The binder covers a surface of β-strands, adjoining loops and one face of a helix, where hydrophobic side chains lie among acidic ones. This surface belongs to the target, a HicB-like antitoxin domain-containing protein of a toxin-antitoxin system.

Target sequence: MFFSVGVESPENTHTAYGIIVPAFDRLNYGCISAADEMADIPVMAREVILSVVEEMMLSGAYSVEDITDAGVATYAGESEYAGFDTWFMIDVDLSEFSGKQQRINITLPDVLIKRIDQFIQGNRLEYRDRSHFLAQAARHELTGNHLF

Starting design, an 87-residue minibinder: KARIYVLVQGNTINAALRIDGLIIGLRLNLEEETVTLTISDPESGSSASIEVDYDDYAEYAERFEEAESEEELKEIALELIEEILSQ

A model of the two together, with the target as the first chain:
Amino acid sequence: MFFSVGVESPENTHTAYGIIVPAFDRLNYGCISAADEMADIPVMAREVILSVVEEMMLSGAYSVEDITDAGVATYAGESEYAGFDTWFMIDVDLSEFSGKQQRINITLPDVLIKRIDQFIQGNRLEYRDRSHFLAQAARHELTGNHLF
Amino acid sequence: KARIYVLVQGNTINAALRIDGLIIGLRLNLEEETVTLTISDPESGSSASIEVDYDDYAEYAERFEEAESEEELKEIALELIEEILSQ
Repeated sequence: MFFSVGVESPENTHTAYGIIVPAFDRLNYGCISAADEMADIPVMAREVILSVVEEMMLSGAYSVEDITDAGVATYAGESEYAGFDTWFMIDVDLSEFSGKQQRINITLPDVLIKRIDQFIQGNRLEYRDRSHFLAQAARHELTGNHLF
Repeated sequence: KARIYVLVQGNTINAALRIDGLIIGLRLNLEEETVTLTISDPESGSSASIEVDYDDYAEYAERFEEAESEEELKEIALELIEEILSQ
């Protein structure tokens, strides 16, 4: 999916590049990031988009289809975004978040289920329930990071 | 030394910075009285969100409302982030 990204250049050495993704403002999920170097802007934009989409999907209130981008010309013309002097579009793969939540039946060893439940209880700020934990673990494995 | 970005959108103060390879995001909403900290690791693709008790940080909300410059907003945001992370 293509997202419009606005960039605000720093005025001094104590300010980072500001990054905004306006598509989320209408959904009440502020999507902003920062970069120390101009070369980092695309990776920081991609990461914050994925982070916000994950938060939205885990809330259970949204699907990927609820997210729409109005285009650079629209956002750059709005007074709210007047401070953003550079705009570009980034294509972010949201396929892992596609579709509505579905109930599925799976079989796991009972010892593993107990360990998952205990871990969730100790980490309630990060994990709501088994479904949330398992979705996160699956996403992490699918991104190819096996050194967790 | 950390470079921070702060954006005020209506009653919402957003801040973001990079510390030790992590991306730290702050969202404070003055109307809904919420404070959320997000920590992201771009290398692993992992992230977590922490909603803290707004009442514990109400003094920062007052300082944001009274701030007269972008530099004050950045200073307040940095102090709040550091306090939440020190918990």

Every replacement is in the binder, and each mutant is made from and compared with the current lead, initially the starting design. All structures and binding effects here are computed, and confirming them would take experiments.

## Mutant 1

What do R3S, in a loop, and K74L, in helix 2, do together? Predicted affinity decreases, and both are dropped. Binder R3 hydrogen-bonds to the backbone of target T13 and D36, and binder K74 to target T15. Serine probably lacks the reach, and leucine's side chain cannot hydrogen-bond, but the mutant cannot be placed reliably on the target.

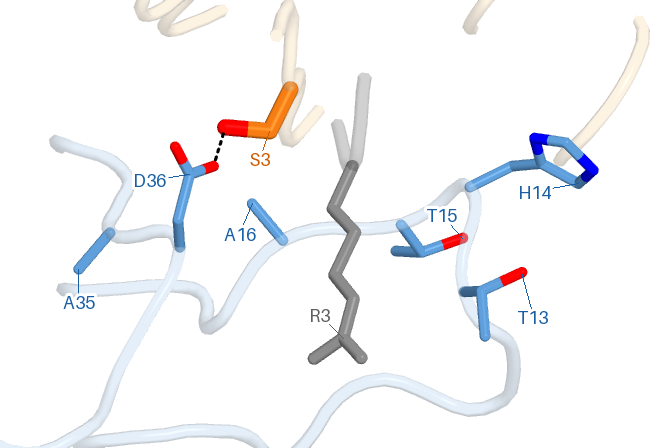
R3S near target T13, T15 and D36, with the old side chain gray, the new one orange and target residues blue. Dashes in these pictures mark polar contacts in a single prediction; the text follows the consensus of the predictions, so the two can differ.

## Mutant 2

How does R3M fare alongside A16G in strand 2? The pair is computed to be unfavorable and is set aside. Methionine is long but lacks arginine's hydrogen-bond donors, while glycine removes the methyl group resting against target S33. Either could matter, as the mutant's binding geometry is uncertain.

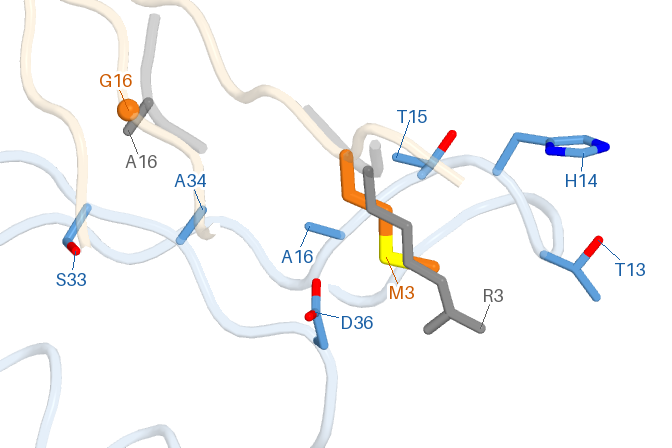
R3M and A16G with target T13, S33 and D36.

## Mutant 3

What follows from Y5K in strand 1 and E70M in helix 2? A predicted loss, so the lead stands. Binder Y5 hydrogen-bonds to target E8 and lies against target G18 and F84. Losing that ring may outweigh any relief from removing binder E70's charge near target E8 and E11, though the new contacts are unresolved.

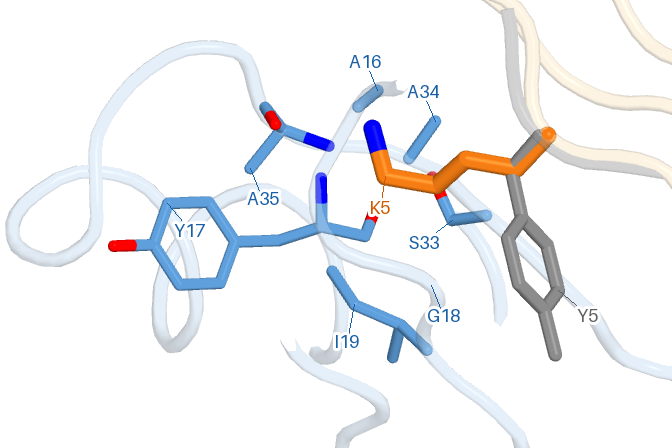
Y5K, overlaid on the earlier design's pose, near target Y17, G18 and I19.

## Mutant 4

Do A15K in strand 2 and E71N in helix 2 help or hurt? They are expected to hurt and are not kept. The original residues only graze target I32 and N12, respectively. With no dependable model of the new complex, these faint contacts leave the result unexplained.

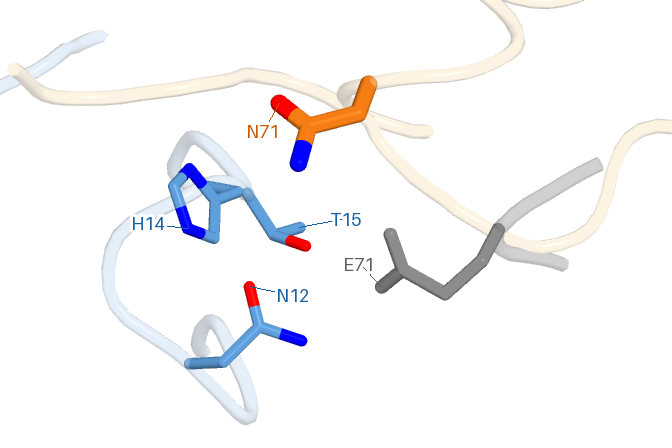
E71N, overlaid on the earlier design's pose, near target N12, H14 and T15.

## Mutant 5

What happens with I23N in strand 3 and S49V in strand 5? Predicted affinity increases greatly, making this the current lead. Binder N23 keeps isoleucine's contact with target M44 and adds a hydrogen bond to target E47, suggesting that an amide suits this partly acidic spot. Binder V49 gives up serine's faint contact with target E55. Elsewhere, binder R3 and I4 gain hydrogen bonds to the target backbone. Neither replacement can be credited alone.

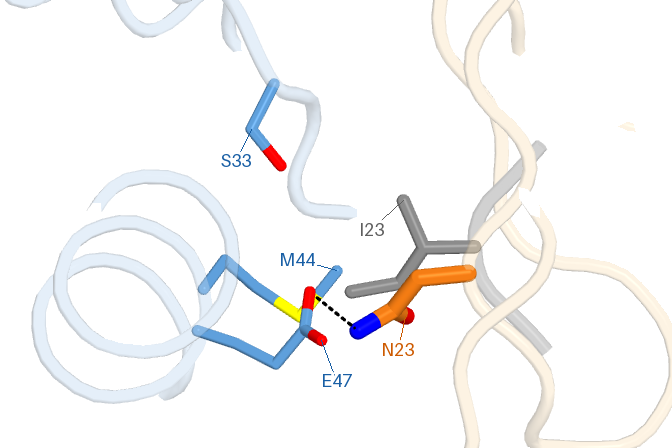
I23N with target S33, M44 and E47.

## Mutant 6

What is the effect of the loop replacement P42I? It is expected to reduce affinity, so proline stays. Binder P42 brushes target E47, whereas isoleucine settles against target M44. However, binder I4 loses its backbone bond to target H14, and binder A16 leaves target A34, which may cost more than the new packing provides.

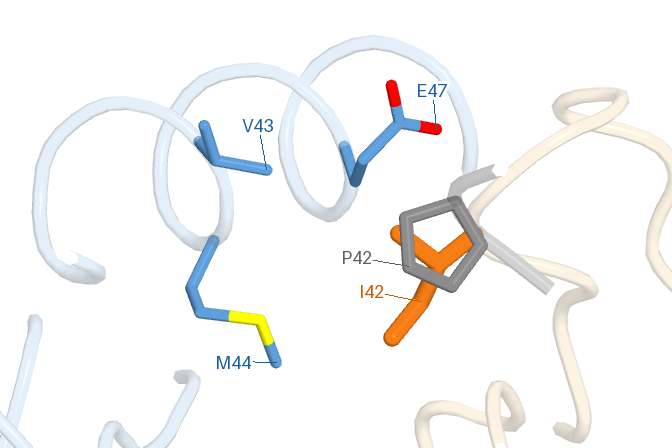
P42I with target V43, M44 and E47.

## Mutant 7

How do A16N in strand 2 and R27K in strand 3 compare with the lead? They bring a large predicted loss and are discarded. Binder A16 fits against target S33 and A34, where asparagine may be too bulky. Binder R27 reaches both the backbone of target G30 and the charge of target E55, which lysine may not manage. Both ideas are tentative because the mutant's placement is uncertain.

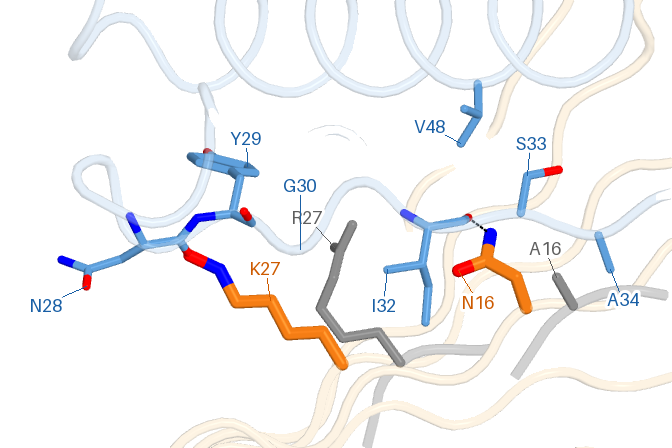
R27K and A16N with target G30, S33 and A34.

## Mutant 8

What does G25R in strand 3 do? It is computed to be strongly favorable and joins the current lead. Glycine has no lasting target contact, while arginine lies against target V48 and hydrogen-bonds to target S51. This lone replacement earns the credit, probably because its hydrocarbon stem and polar tip match those neighbors on the helix.

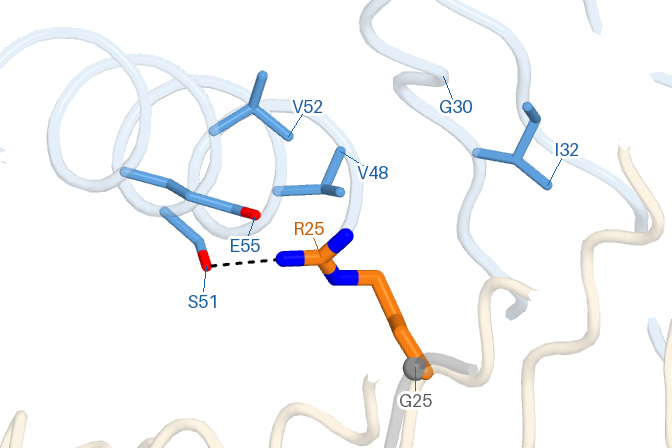
G25R with target V48, S51, V52 and E55.

## Mutant 9

What if R25Y is paired with S47H in strand 5? Predicted affinity decreases, and the lead is unchanged. Tyrosine retains contact with target V48 but hydrogen-bonds to target S33 instead of S51. Histidine leans on target S51, where serine only skims target E54. These new contacts apparently do not make up for what is removed.

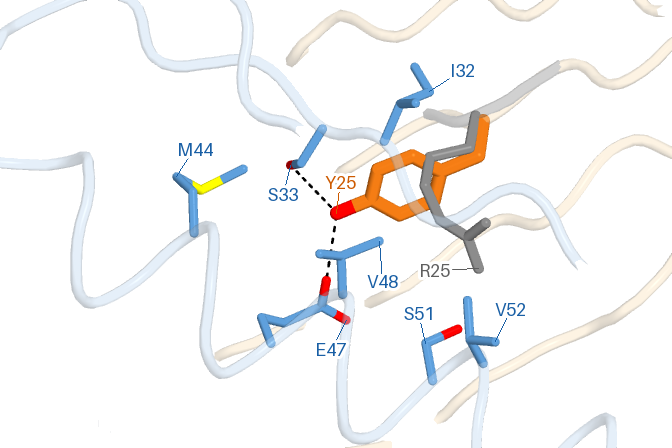
R25Y with target S33, V48 and S51.

## Mutant 10

How does P42I behave when combined with V49S? Predicted affinity is about the same, and neither is adopted. Isoleucine again meets target M44, while neither valine nor serine at binder position 49 holds a target contact. This hints that position 23 matters more in mutant 5, without proving it.

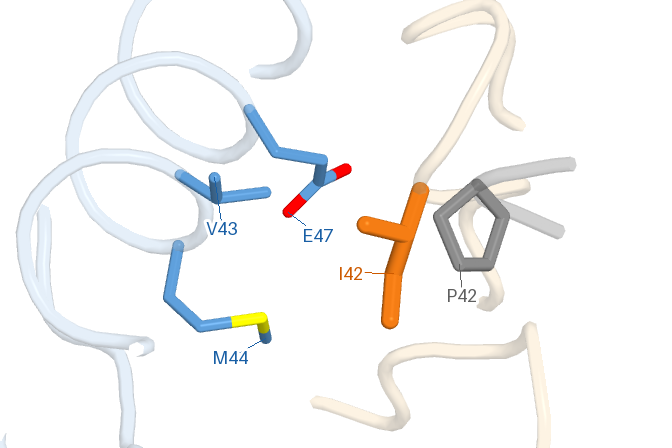
P42I beside target V43, M44 and E47.

## Mutant 11

What comes of R3N with L17V in strand 2? The combination is expected to hurt and is left behind. Asparagine still rests along target H14, T15 and A16 but lacks arginine's hydrogen bonds to the backbone of target T15 and D36. Valine loses leucine's slight touch on target A34. Binder Y5 and L7 also part from target I32, and binder I4 loses its backbone bond to target A16, suggesting wider loosening.

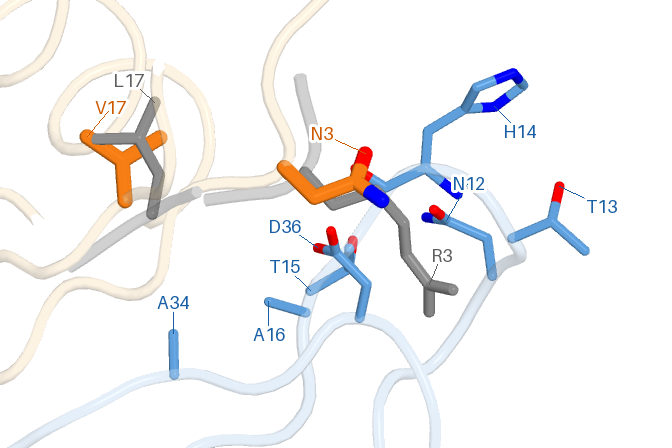
R3N and L17V with target H14, T15, A34 and D36.

## Mutant 12

And R3D with R18K in strand 2? This pair is computed to be highly unfavorable, so the lead holds. Aspartate forfeits arginine's bonds to the target backbone and puts a negative charge near target D36, probably causing repulsion. Binder position 18 makes only marginal contacts before and after, so R3D is the likelier cause.

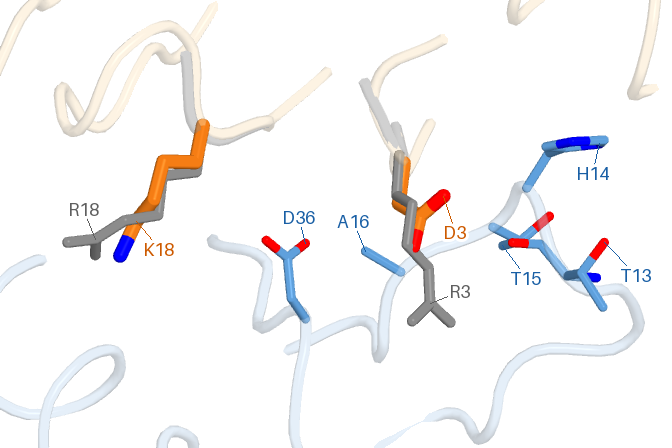
R3D and R18K near target T15 and D36, with the old binder overlaid on the new pose.

## Mutant 13

What results from Q9R in strand 1 and S40Y in strand 4? They are expected to enhance affinity, and both enter the current lead. Glutamine's hydrogen bond to target D25 gives way to salt bridges with target D25 and E80, a plausible match for this acidic patch. Tyrosine exchanges serine's hydrogen bond to target E47 for packing against it. Their separate contributions are unknown.

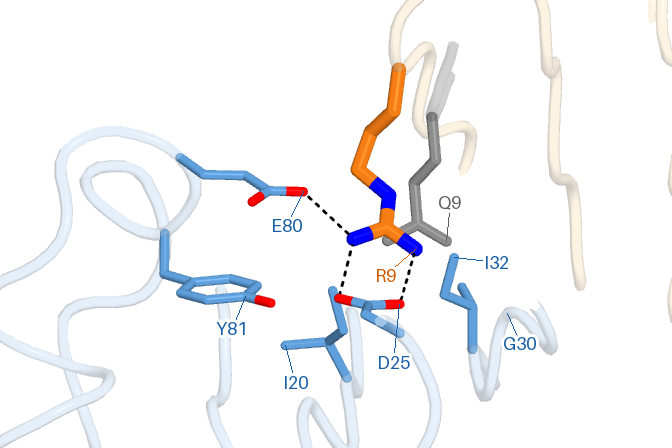
Q9R with target D25, E80 and Y81.

## Mutant 14

How does the binder respond to N23V plus S46Y in strand 5? Predicted affinity decreases sharply, and both are rejected. Asparagine and valine each contact target M44, and binder position 46 has no stable target partner either way. Binder L7 loses target F84, but the contacts do not readily explain so large an effect.

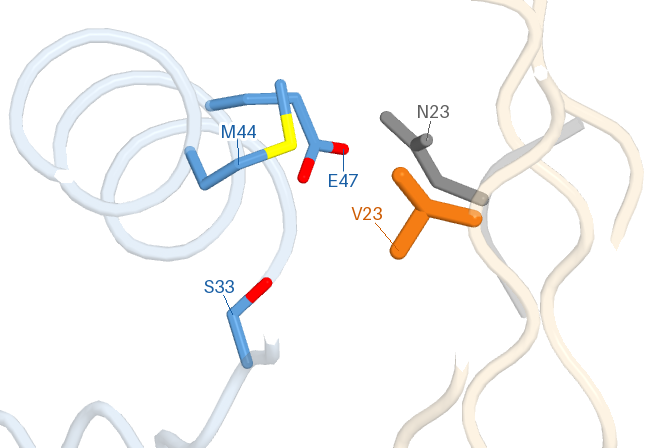
N23V with target S33, M44 and E47.

## Mutant 15

What about L7K in strand 1 together with R25M? The predicted loss is large, and the lead stays. Leucine sits against target I32 and F84; lysine gives up F84 and forms salt bridges with target D25 and E80. Methionine keeps target V48 but loses the hydrogen bond to target S51. The binder also shifts, so the added charge pairing may come at the expense of overall fit.

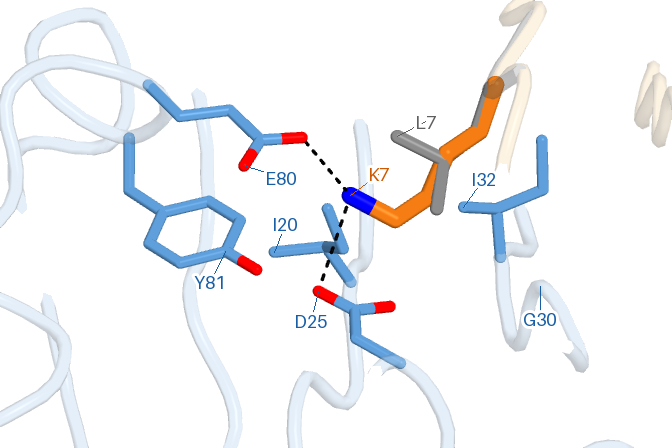
L7K near target I20, D25, I32 and E80, with the old binder overlaid on the new pose.

## Mutant 16

What do the helix 2 charge reversals E70R and E71R do? They are computed to be roughly neutral and are not carried forward. Binder R70 turns a like-charge encounter with target E8 into a salt bridge, while binder R71 loses glutamate's hydrogen bond to target N12. Elsewhere, binder R18 gains a salt bridge and binder R27 loses its own, so the changes may cancel.

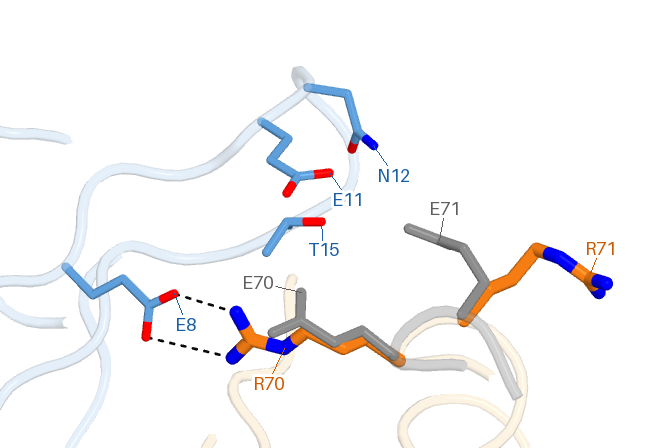
E70R and E71R with target E8, E11 and N12.

## What the target wants

The best design overall is mutant 13, which carries Q9R, I23N, G25R, S40Y and S49V. It has a confidently modelled interface and a large predicted gain over the start.

Final sequence: KARIYVLVRGNTINAALRIDGLNIRLRLNLEEETVTLTIYDPESGSSAVIEVDYDDYAEYAERFEEAESEEELKEIALELIEEILSQ

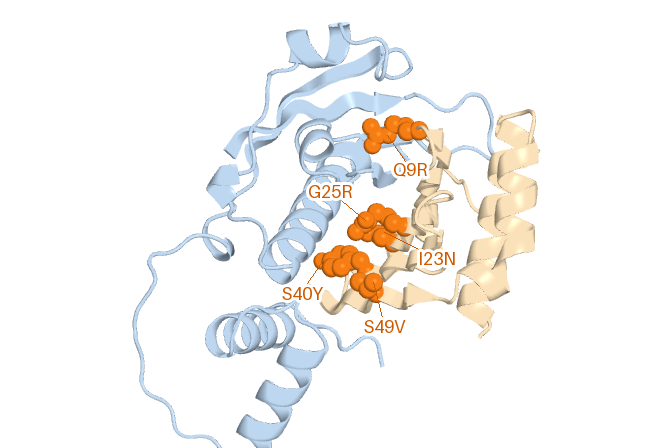
The final complex, with the target pale blue, the binder pale orange and side chains that differ from the start as orange spheres.

The predictions favor long, positive side chains that can both pack and donate hydrogen bonds. The clearest case is binder R25, against target V48 and S51. Paired replacements also support binder R3 at the backbone around target T13 and D36, binder R9 between target D25 and E80, and binder R27 near target E55.

With the same caution about pairs, they favor an aromatic Y5, a hydrophobic L7 and a small A16 on the binder, covering the target's strands around I32 to A34. Binder N23 and Y40 sit by target M44 and E47, while the backbone of binder I4 pairs with target H14 and A16.

The predictions argue against acid at binder position 3, lysine at positions 5 and 7, and new contacts that disturb the backbone pairing. Extra packing or an added salt bridge does not by itself ensure a predicted gain.